# Mutations in a minibinder against a Pseudonocardiaceae guanylate cyclase domain-containing protein

## The starting design

The starting design was a 66-residue minibinder modelled with its β-strands lying across a largely helical face of the target, a guanylate cyclase domain-containing protein from Pseudonocardiaceae. All structures and binding outcomes here were computed, and none was checked by experiment.

Target sequence: MNLIPEHRALLGVDVVGSASNPGYHLNAVAECVDELLCEALATSSIPRHEVVDWESTGDGALLALPSRYLGRLLDCSQHLDALAAVRNRWQKPEICLRIAIEIGPVGGRPGFYAAKIALSRMLEAKEFKALFGRCREERPGDVASSALIVSEKVLGAAFGGDHTDLVRRSDFAALPLRNKEHSDTAWVRVPGFDPRSLDSFVSPRSEEGAQRPSVQVSNTSYGTNQGVQAHTVNGGVTFGAVPR

Starting binder: MYELIDFERRGPYLYFAFRNRRGEISRFLFFRSRGNWPLAYRRNDSDDAREYADRLLERIERALRR

In silico complex, binder last:
């Protein structure tokens, strides 16, 4: 294939803690991730045949799509969270996902492309793993089943027009990424946590008395937004104390 | 005939699990989109289980309007 690289929307998914958990069999984990991805793509109205490339990485996956699907791919990350959360209510082991989205040129042949390198860097970033770990510790009973990291390019491309139904620019908090000689800013979204909460995890309280979190509309709470989930009364469902 | 055994509201999503008299469990995940509730997930779907889920969606919509 001698085609010039085309701009692609890339989705990377990894299962949290799979490398350190002897209870995970890589084939079973890979099948579960593939099933969740297929369901999320369908829910996002992304036909499977539009996926240009699909690499299974054992405990995760890397997908490439035409860049026009960037908005739907962002919403797909929200569907992935909900689907994993549903699975986790009745199946073991629990599956929690780190998700990364990037855009950029990718050729048809296997190889090293800047967009794929950037995606992998975000997905494996220690800062990202630590942030999601803090979220899971902070609310162990209501923790999100996933966390999303994207580049600044993705934010600019996806939210320059109104291309998403579920994921909003205001959901994201800045996450500085550092390696030895370089620093970039990525952006993170965790369902059920507002950006102000995420900012506090990124920048621990070293600025006492002058705390000024990034200004974001904090209306991104998820399912457990200060509300009470329905509870069983005589086998029925009681609807009360739901946010609104 | 059906017993609601699990329910969760998670952002724009509604999750139900029902048990029938034979102990079989049906599971549905709906999400709110453009005035409708398309399915995101289903297990042990049947006409009877789906009809019961639709009635619950109607009850929830009425409760949310109040």
């Amino acid at each position: 294939m001698n085609l010039i690289p085309e701009h692609r929307a890339l989705l990377g998914v990894d299962v949290v803690g799979s490398a350190s958990n002897p209870g995970y069999h890589l084939n079973a984990v890979a099948e579960c991730v593939d099933e969740l991805l297929c369901e999320a793509l369908a829910t996002s109205s992304i036909p499977r045949h539009e996926v240009v490339d699909w690499e299974s990485t054992g405990d995760g996956a890397l997908l490439a799509l035409p860049s026009r699907y960037l908005g739907r791919l962002l919403d797909c990350s929200q569907h992935l969270d909900a689907l994993a959360a549903v699975r986790n209510r009745w199946q073991k082991p629990e599956i929690c996902l780190r998700i990364a989205i990037e855009i950029g040129p990718v050729g048809g042949r296997p190889g090293f492309y800047a967009a794929k390198i950037a995606l992998s860097r975000m997905l494996e970033a220690k800062e990202f793993k630590a942030l999601f770990g803090r979220c899971r510790e902070e609310r162990p009973g209501d923790v999100a089943s996933s966390a999303l990291i994207v580049s600044e390019k993705v934010l600019g491309a996806a939210f320059g027009g109104d291309h998403t139904d579920l994921v909003r620019r205001s959901d994201f908090a800045a996450l500085p990424l550092r390696n030895k000689e370089h620093s970039d800013t990525a952006w993170v979204r965790v369902p059920g946590f507002d950006p102000r909460s995420l900012d506090s995890f990124v920048s621990p309280r070293s600025e006492e008395g002058a705390q000024r979190p990034s200004v974001q509309v904090s209306n991104t709470s998820y399912g457990t937004n200060q509300g009470v989930q329905a509870h069983t009364v005589n086998g029925g469902v009681t609807f009360g104390a739901v946010p609104r | 005939m059906y017993e609601l055994i699990d329910f969760e509201r998670r952002g724009p999503y509604l999750y139900f699990a029902f048990r029938n008299r034979r102990g079989e469990i049906s599971r549905f995940l709906f999400f709110r989109s453009r005035g409708n509730w398309p399915l995101a997930y289903r297990r042990n779907d049947s006409d009877d289980a789906r009809e019961y889920a639709d009635r619950l969606l109607e009850r929830i919509e009425r409760a949310l309007r109040r």

The binder's Y13, Y15, R27, L29, F31, Y41 and R43 covered a patch including target H79, A82, V86 and W90. Salt bridges joined binder D6 and E8 to target R89, binder R10 to target D81, and binder R34 to target D165. Each trial mutated the working design, the best binder up to that point, and was compared with it.

## Trial 1: I5V and Y15N

The predicted effect of I5V and Y15N on binding was a large reduction. No reliable binding mode emerged. I5, on strand 1, had made no steady contact, whereas Y15, on strand 2, had rested against target V86 and R89. A short, polar asparagine probably could not cover that surface, although the mutations were not separated.

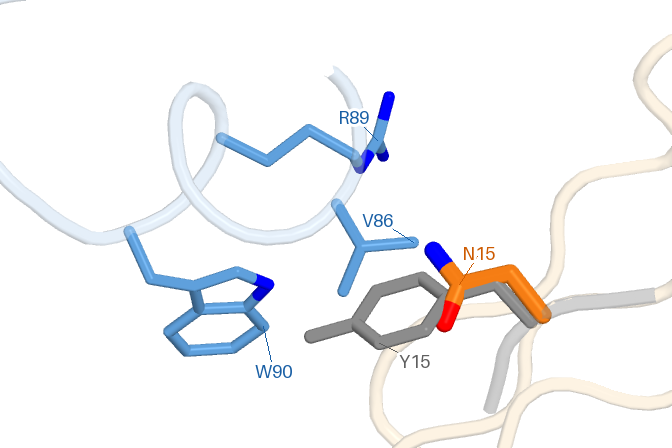
Y15N near target V86, R89 and W90, with the old side chain gray, the new one orange and target residues blue, as in all close-ups. The close-ups each come from a single predicted structure, whose polar contacts are dashed; the text counts only contacts that most of the models share.

## Trial 2: E8M and R9I

With E8M and R9I, both on strand 1, predicted affinity was raised. Methionine gave up the glutamate's salt bridge to target R89 but stayed against that side chain. Position 9, previously without a steady partner, now grazed target Q229 and V233, and the binder moved. Added nonpolar surface may have outweighed the lost charge pair, but neither mutation could be credited alone. Both entered the working design.

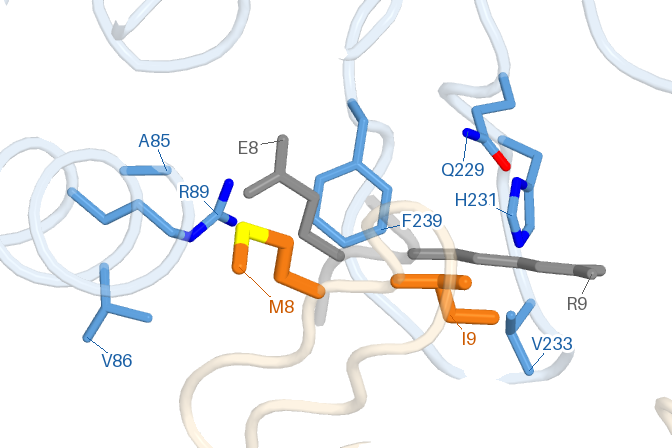
E8M and R9I near target A85, V86, R89, Q229 and V233.

## Trial 3: Y13E and R34S

For Y13E with R34S, predicted affinity was severely compromised. The binder could not be placed with confidence. Y13, on strand 2, had lain against target Q78, H79 and A82 and hydrogen-bonded to Q78 and H79. Glutamate lacks its ring, and serine could not replace the salt bridge from loop residue R34 to target D165. Either loss may have mattered.

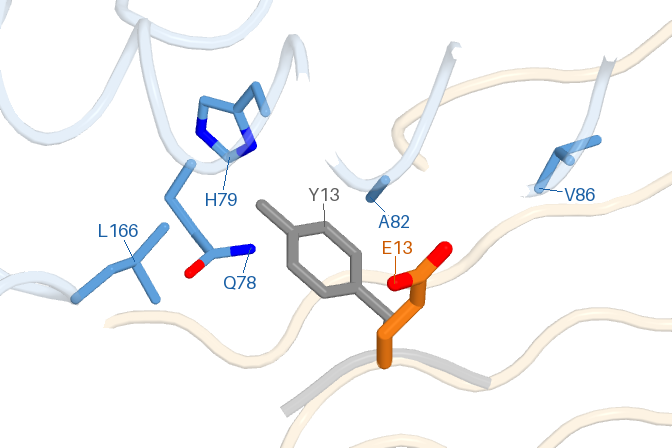
Y13E near target Q78, H79 and A82, with the variant overlaid on the earlier pose.

## Trial 4: D6E and R34S

In the D6E/R34S variant, modelled recognition of the target was far poorer. No dependable complex was obtained. D6E kept the charge that had paired strand 1 with target R89 but lengthened the side chain, perhaps disturbing the geometry. R34S again removed the partner of target D165, so the cause remained ambiguous.

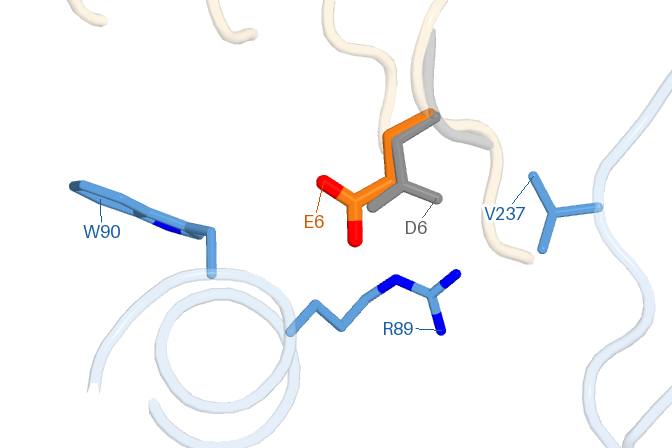
D6E near target R89 and W90, with the variant overlaid on the earlier pose.

## Trial 5: I5V and Y13R

I5V and Y13R were predicted to reduce affinity greatly. The binder's position became uncertain. Arginine can donate hydrogen bonds but cannot reproduce a tyrosine ring against target Q78, H79 and A82. With both charges faring badly at position 13, the ring seemed important, although an indirect effect of I5V was not excluded.

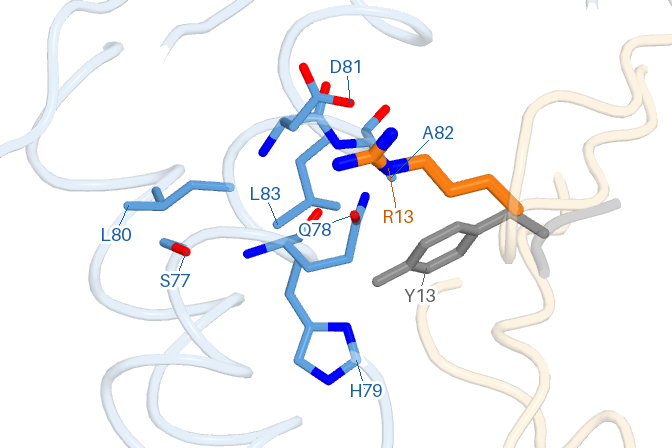
Y13R near target Q78, H79 and A82, with the variant overlaid on the earlier pose.

## Trial 6: I5Y and L29T

The complex bearing I5Y and L29T was predicted to be much looser. Modelling gave no convincing arrangement. L29, on strand 3, had met target A82 and V86, a nonpolar patch that probably suited leucine better than the shorter, β-branched threonine. Position 5 had had no steady target contact to lose.

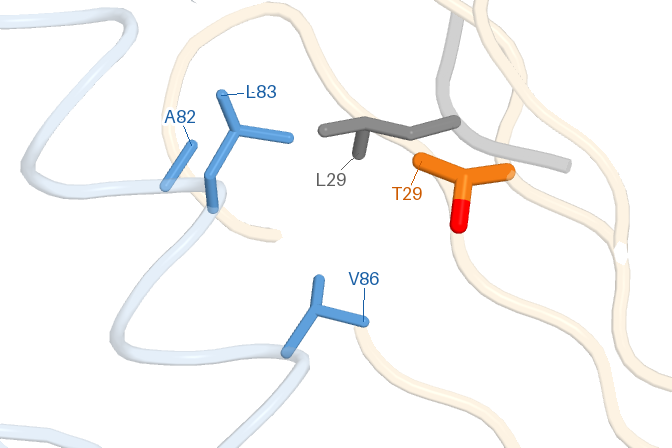
L29T near target A82, L83 and V86.

## Trial 7: F7W and R10W

The computed effect of F7W and R10W on binding was a steep decline. In a displaced strand 1, residue 7 exchanged target V233 and F239 for V242. W10 touched target A82 but lost the arginine's salt bridge to D81, hydrogen bond to the V143 backbone and contact with A85. Binder F31 also left target L166. A bulky, neutral ring appeared ill suited to the acidic site around residue 10.

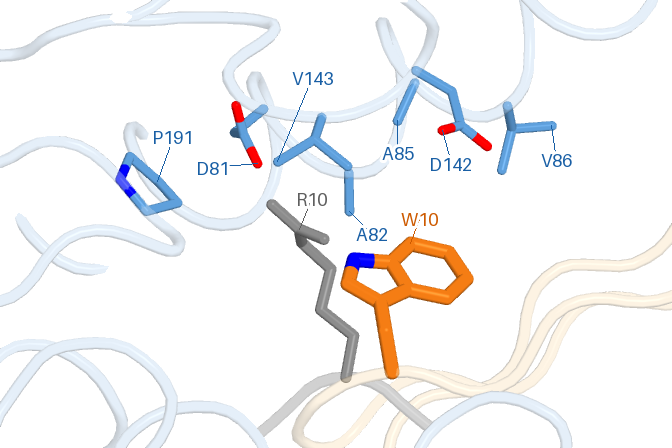
R10W near target D81, A82, A85 and V143.

## Trial 8: F7A and Y15M

With F7A and Y15M, predicted affinity was sharply lowered. A7 formed a backbone hydrogen bond to target R89 but no longer reached V233 or F239, while M15 kept target V86 and lost R89. The binder resettled with I5, D6 and A17 against target W90, which apparently did not make up for removing both aromatic rings.

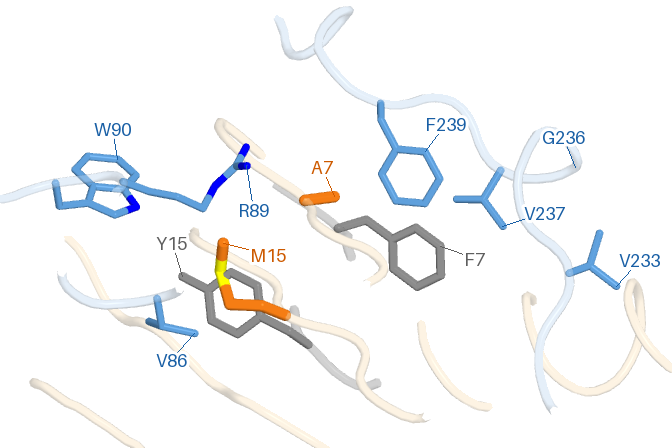
Y15M and F7A near target V86, R89, W90, V233 and F239.

## Trial 9: I9G and R27W

Predicted affinity for the I9G/R27W variant was greatly diminished. G9 only brushed target N219, and glycine may have loosened strand 1. On strand 3, W27 kept the arginine's contact with target W90 and added V86. The binder shifted so that I5, D6 and Y15 also engaged W90. Extra contacts there evidently did not ensure a better interface.

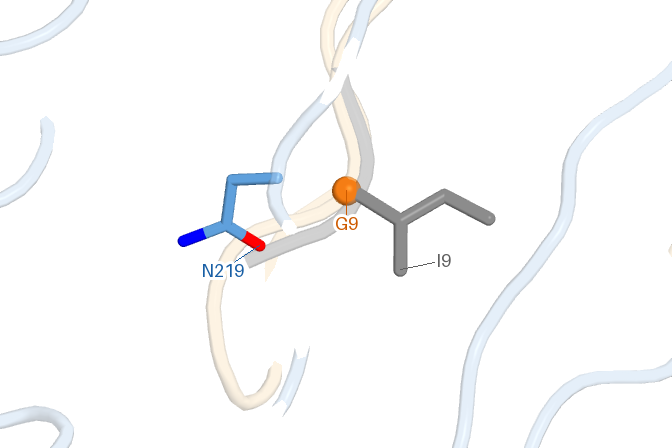
I9G near target N219, with the old binder overlaid on the new pose.

## Trial 10: D6W and R10H

In the D6W/R10H variant, predicted recognition was much poorer. No binding mode was well supported. Tryptophan could not form the salt bridge to target R89, and histidine, shorter than arginine and mostly neutral, was a poor substitute opposite target D81. Strand 1 had probably lost its electrostatic anchoring.

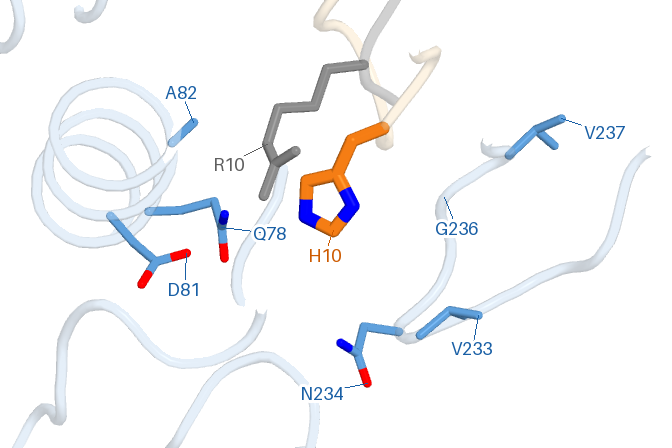
R10H near target Q78, D81 and A82.

## Trial 11: R34K and R66N

R34K and R66N were predicted to leave affinity about unchanged. K34 kept the salt bridge to target D165, suggesting that either basic side chain could serve, and the terminal residue 66 had no steady contact in either form. As the binder moved, L4 and L56 gained target F239 while P12 lost target L166. Neither mutation was carried forward.

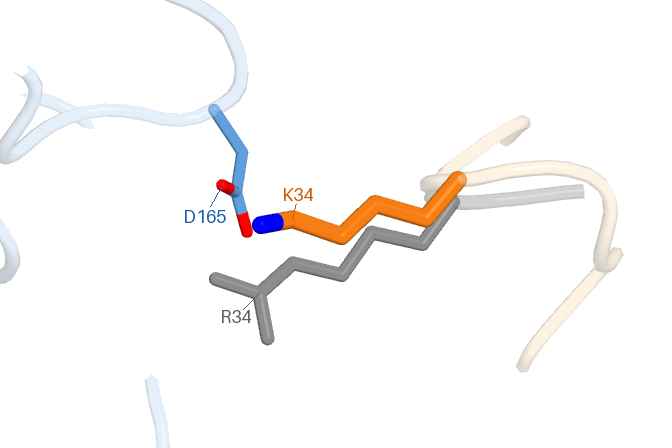
R34K near target D165, with the old binder overlaid on the new pose.

## Trial 12: M8L and R27F

The modelled complex with M8L and R27F was likely much looser. L8 still met target R89 and F27 still met target W90, so their own contacts did not explain the result. However, binder L29 lost target V86 as I5, D6 and Y15 engaged W90. Both aromatic replacements of R27 had thus accompanied a similar, possibly unfavorable, repositioning.

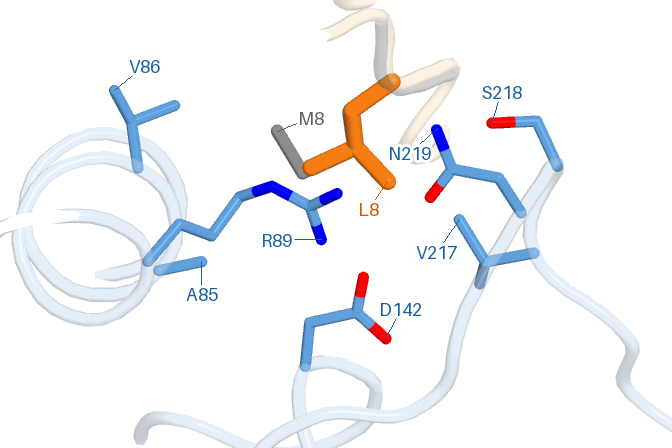
M8L near target A85, V86 and R89.

## Trial 13: A40L and R66Q

The predicted effect of A40L and R66Q on binding was a reduction. On strand 4, L40 touched target T43 and L83 but lost the alanine's backbone hydrogen bond to T43. Binder P12 and L29 also came away from target L166 and A82, respectively. Since residue 66 remained without a steady partner, leucine may have wedged the sheet out of position.

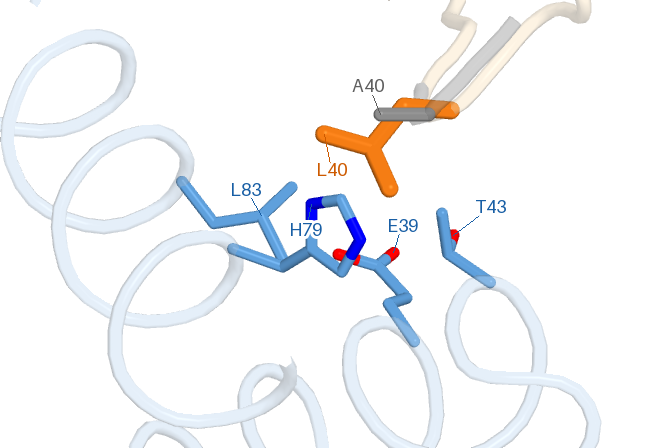
A40L near target E39, T43 and L83.

## Trial 14: F7I and R10P

With F7I and R10P, computed affinity fell steeply. The binder found no well-defined position. Proline removed the charge facing target D81 and, lacking a backbone NH, may have distorted strand 1. Any effect of isoleucine on the contacts with target V233 and F239 could not be distinguished.

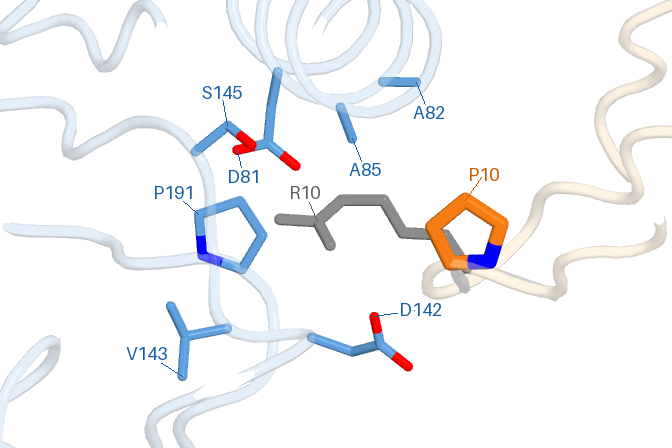
R10P near target D81, A85, V143 and S145.

## Trial 15: I9L and R34P

For I9L with R34P, predicted affinity was compromised. In a shifted complex, L9 lay against target T232 instead of skimming Q229 and V233. P34 made no steady contact, and losing the salt bridge to target D165 plausibly contributed. The decline was milder than in the R34S variants, suggesting that the missing charge did not wholly explain those.

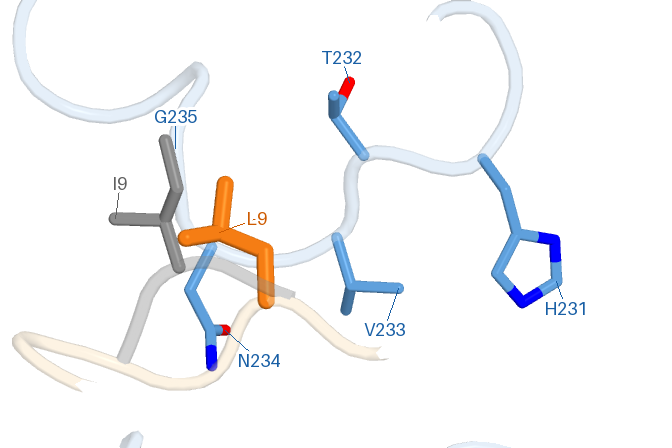
I9L near target H231, T232 and V233.

## Trial 16: F7W and G11M

In the F7W/G11M variant, modelled recognition was poorer. W7 traded target V233 and F239 for a backbone hydrogen bond to R89, and loop residue M11 made only glancing contact with target Y222. Binder R10 and P12 slipped from target A85 and L166, respectively. Tryptophan had again failed to keep F239, perhaps because of its size.

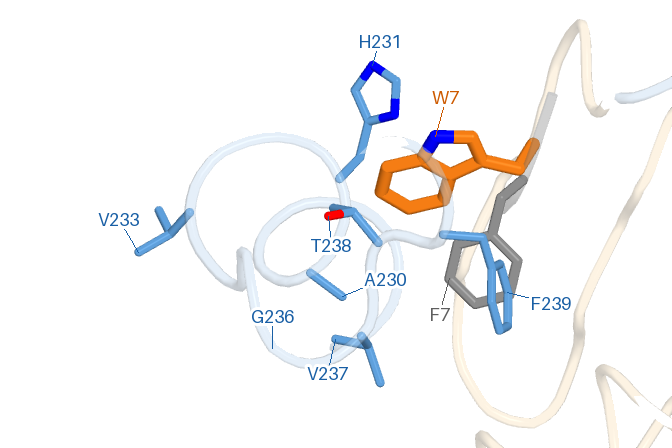
F7W near target V233, V237 and F239.

## Trial 17: Y15V and L29I

Y15V and L29I were predicted to reduce affinity substantially. No trustworthy placement was found. Y15 and L29 had both covered target V86, with Y15 extending to R89 and L29 to A82. The replacements were hydrophobic but β-branched, and valine much smaller, suggesting that this patch required shape and reach as well as nonpolar character.

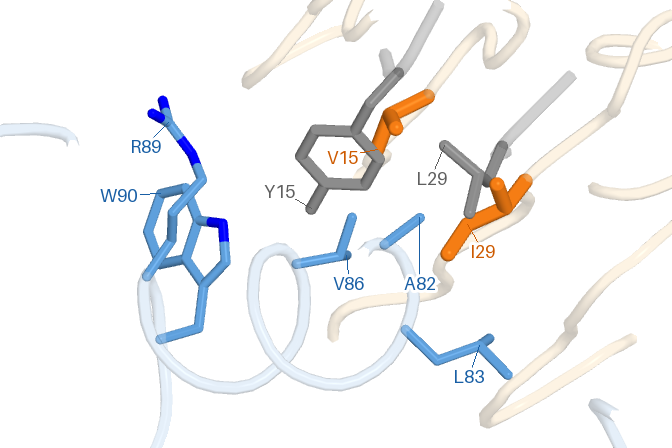
L29I and Y15V near target A82, V86 and R89.

## Trial 18: F7V and R10K

The complex bearing F7V and R10K was predicted to be tighter. V7 gave up target V233 but kept F239 and gained a backbone hydrogen bond to R89. A7 and W7 had also made that bond, but without F239. K10 preserved the salt bridge to target D81 and the hydrogen bond to the V143 backbone, left A85, and added nonpolar contact with V143 and a hydrogen bond to S145. The repositioned binder also brought I9 against target F239. The compact side chains may have seated strand 1 better, although their contributions were not separated. Both were carried forward.

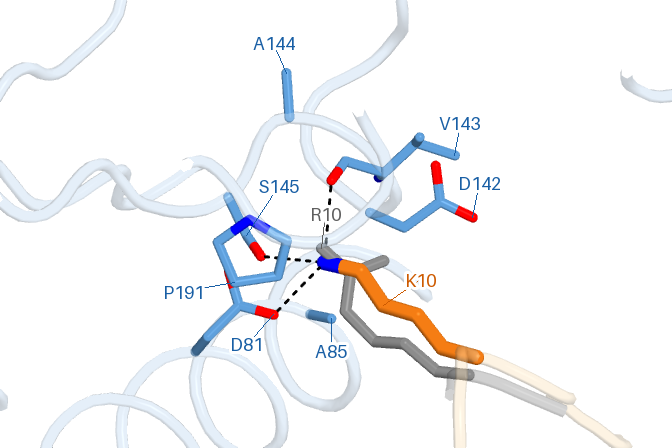
R10K near target D81, V143 and S145.

## The final design

The best design carried F7V, E8M, R9I and R10K. Its interface was modelled with confidence, and its predicted binding was far better than that of the starting design.

Final binder: MYELIDVMIKGPYLYFAFRNRRGEISRFLFFRSRGNWPLAYRRNDSDDAREYADRLLERIERALRR

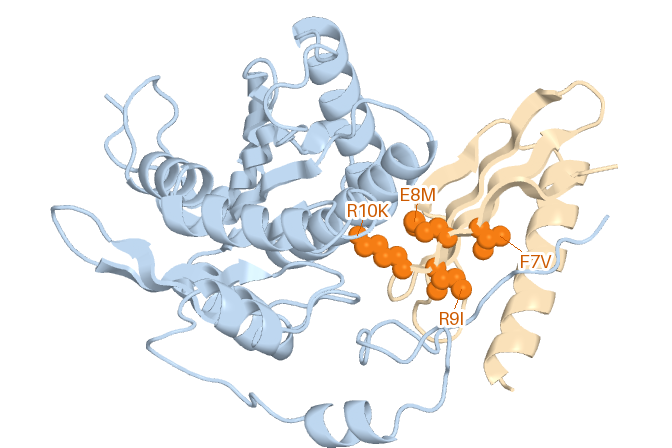
The final complex, with the target pale blue, the binder pale orange and side chains differing from the start as orange spheres.

## What the predictions favored

Because mutations came in pairs, preferences at single positions remained inferences. Along the target's helical face, the predictions favored binder Y13 against Q78, H79 and A82, binder Y15 and L29 over V86, and a flexible, nonpolar M8 against A85, V86 and R89. Binder F31 and Y41, never varied, extended this cover. Target F239 drew aliphatic side chains from binder V7, I9 and I60.

The favored charges were aspartate at binder position 6 for target R89, and a basic residue at positions 10 and 34 for target D81 and D165. Lysine served at 10 in the best design, and either arginine or lysine at 34. Position 40 appeared to need a small side chain that let its backbone reach target T43.

The predictions disfavored variants that removed those charges, replaced either strand 2 tyrosine, or put β-branched residues at 29, aromatic rings at 27 or tryptophan at 7. Poses that gained contacts with target W90 while giving up others also fared poorly.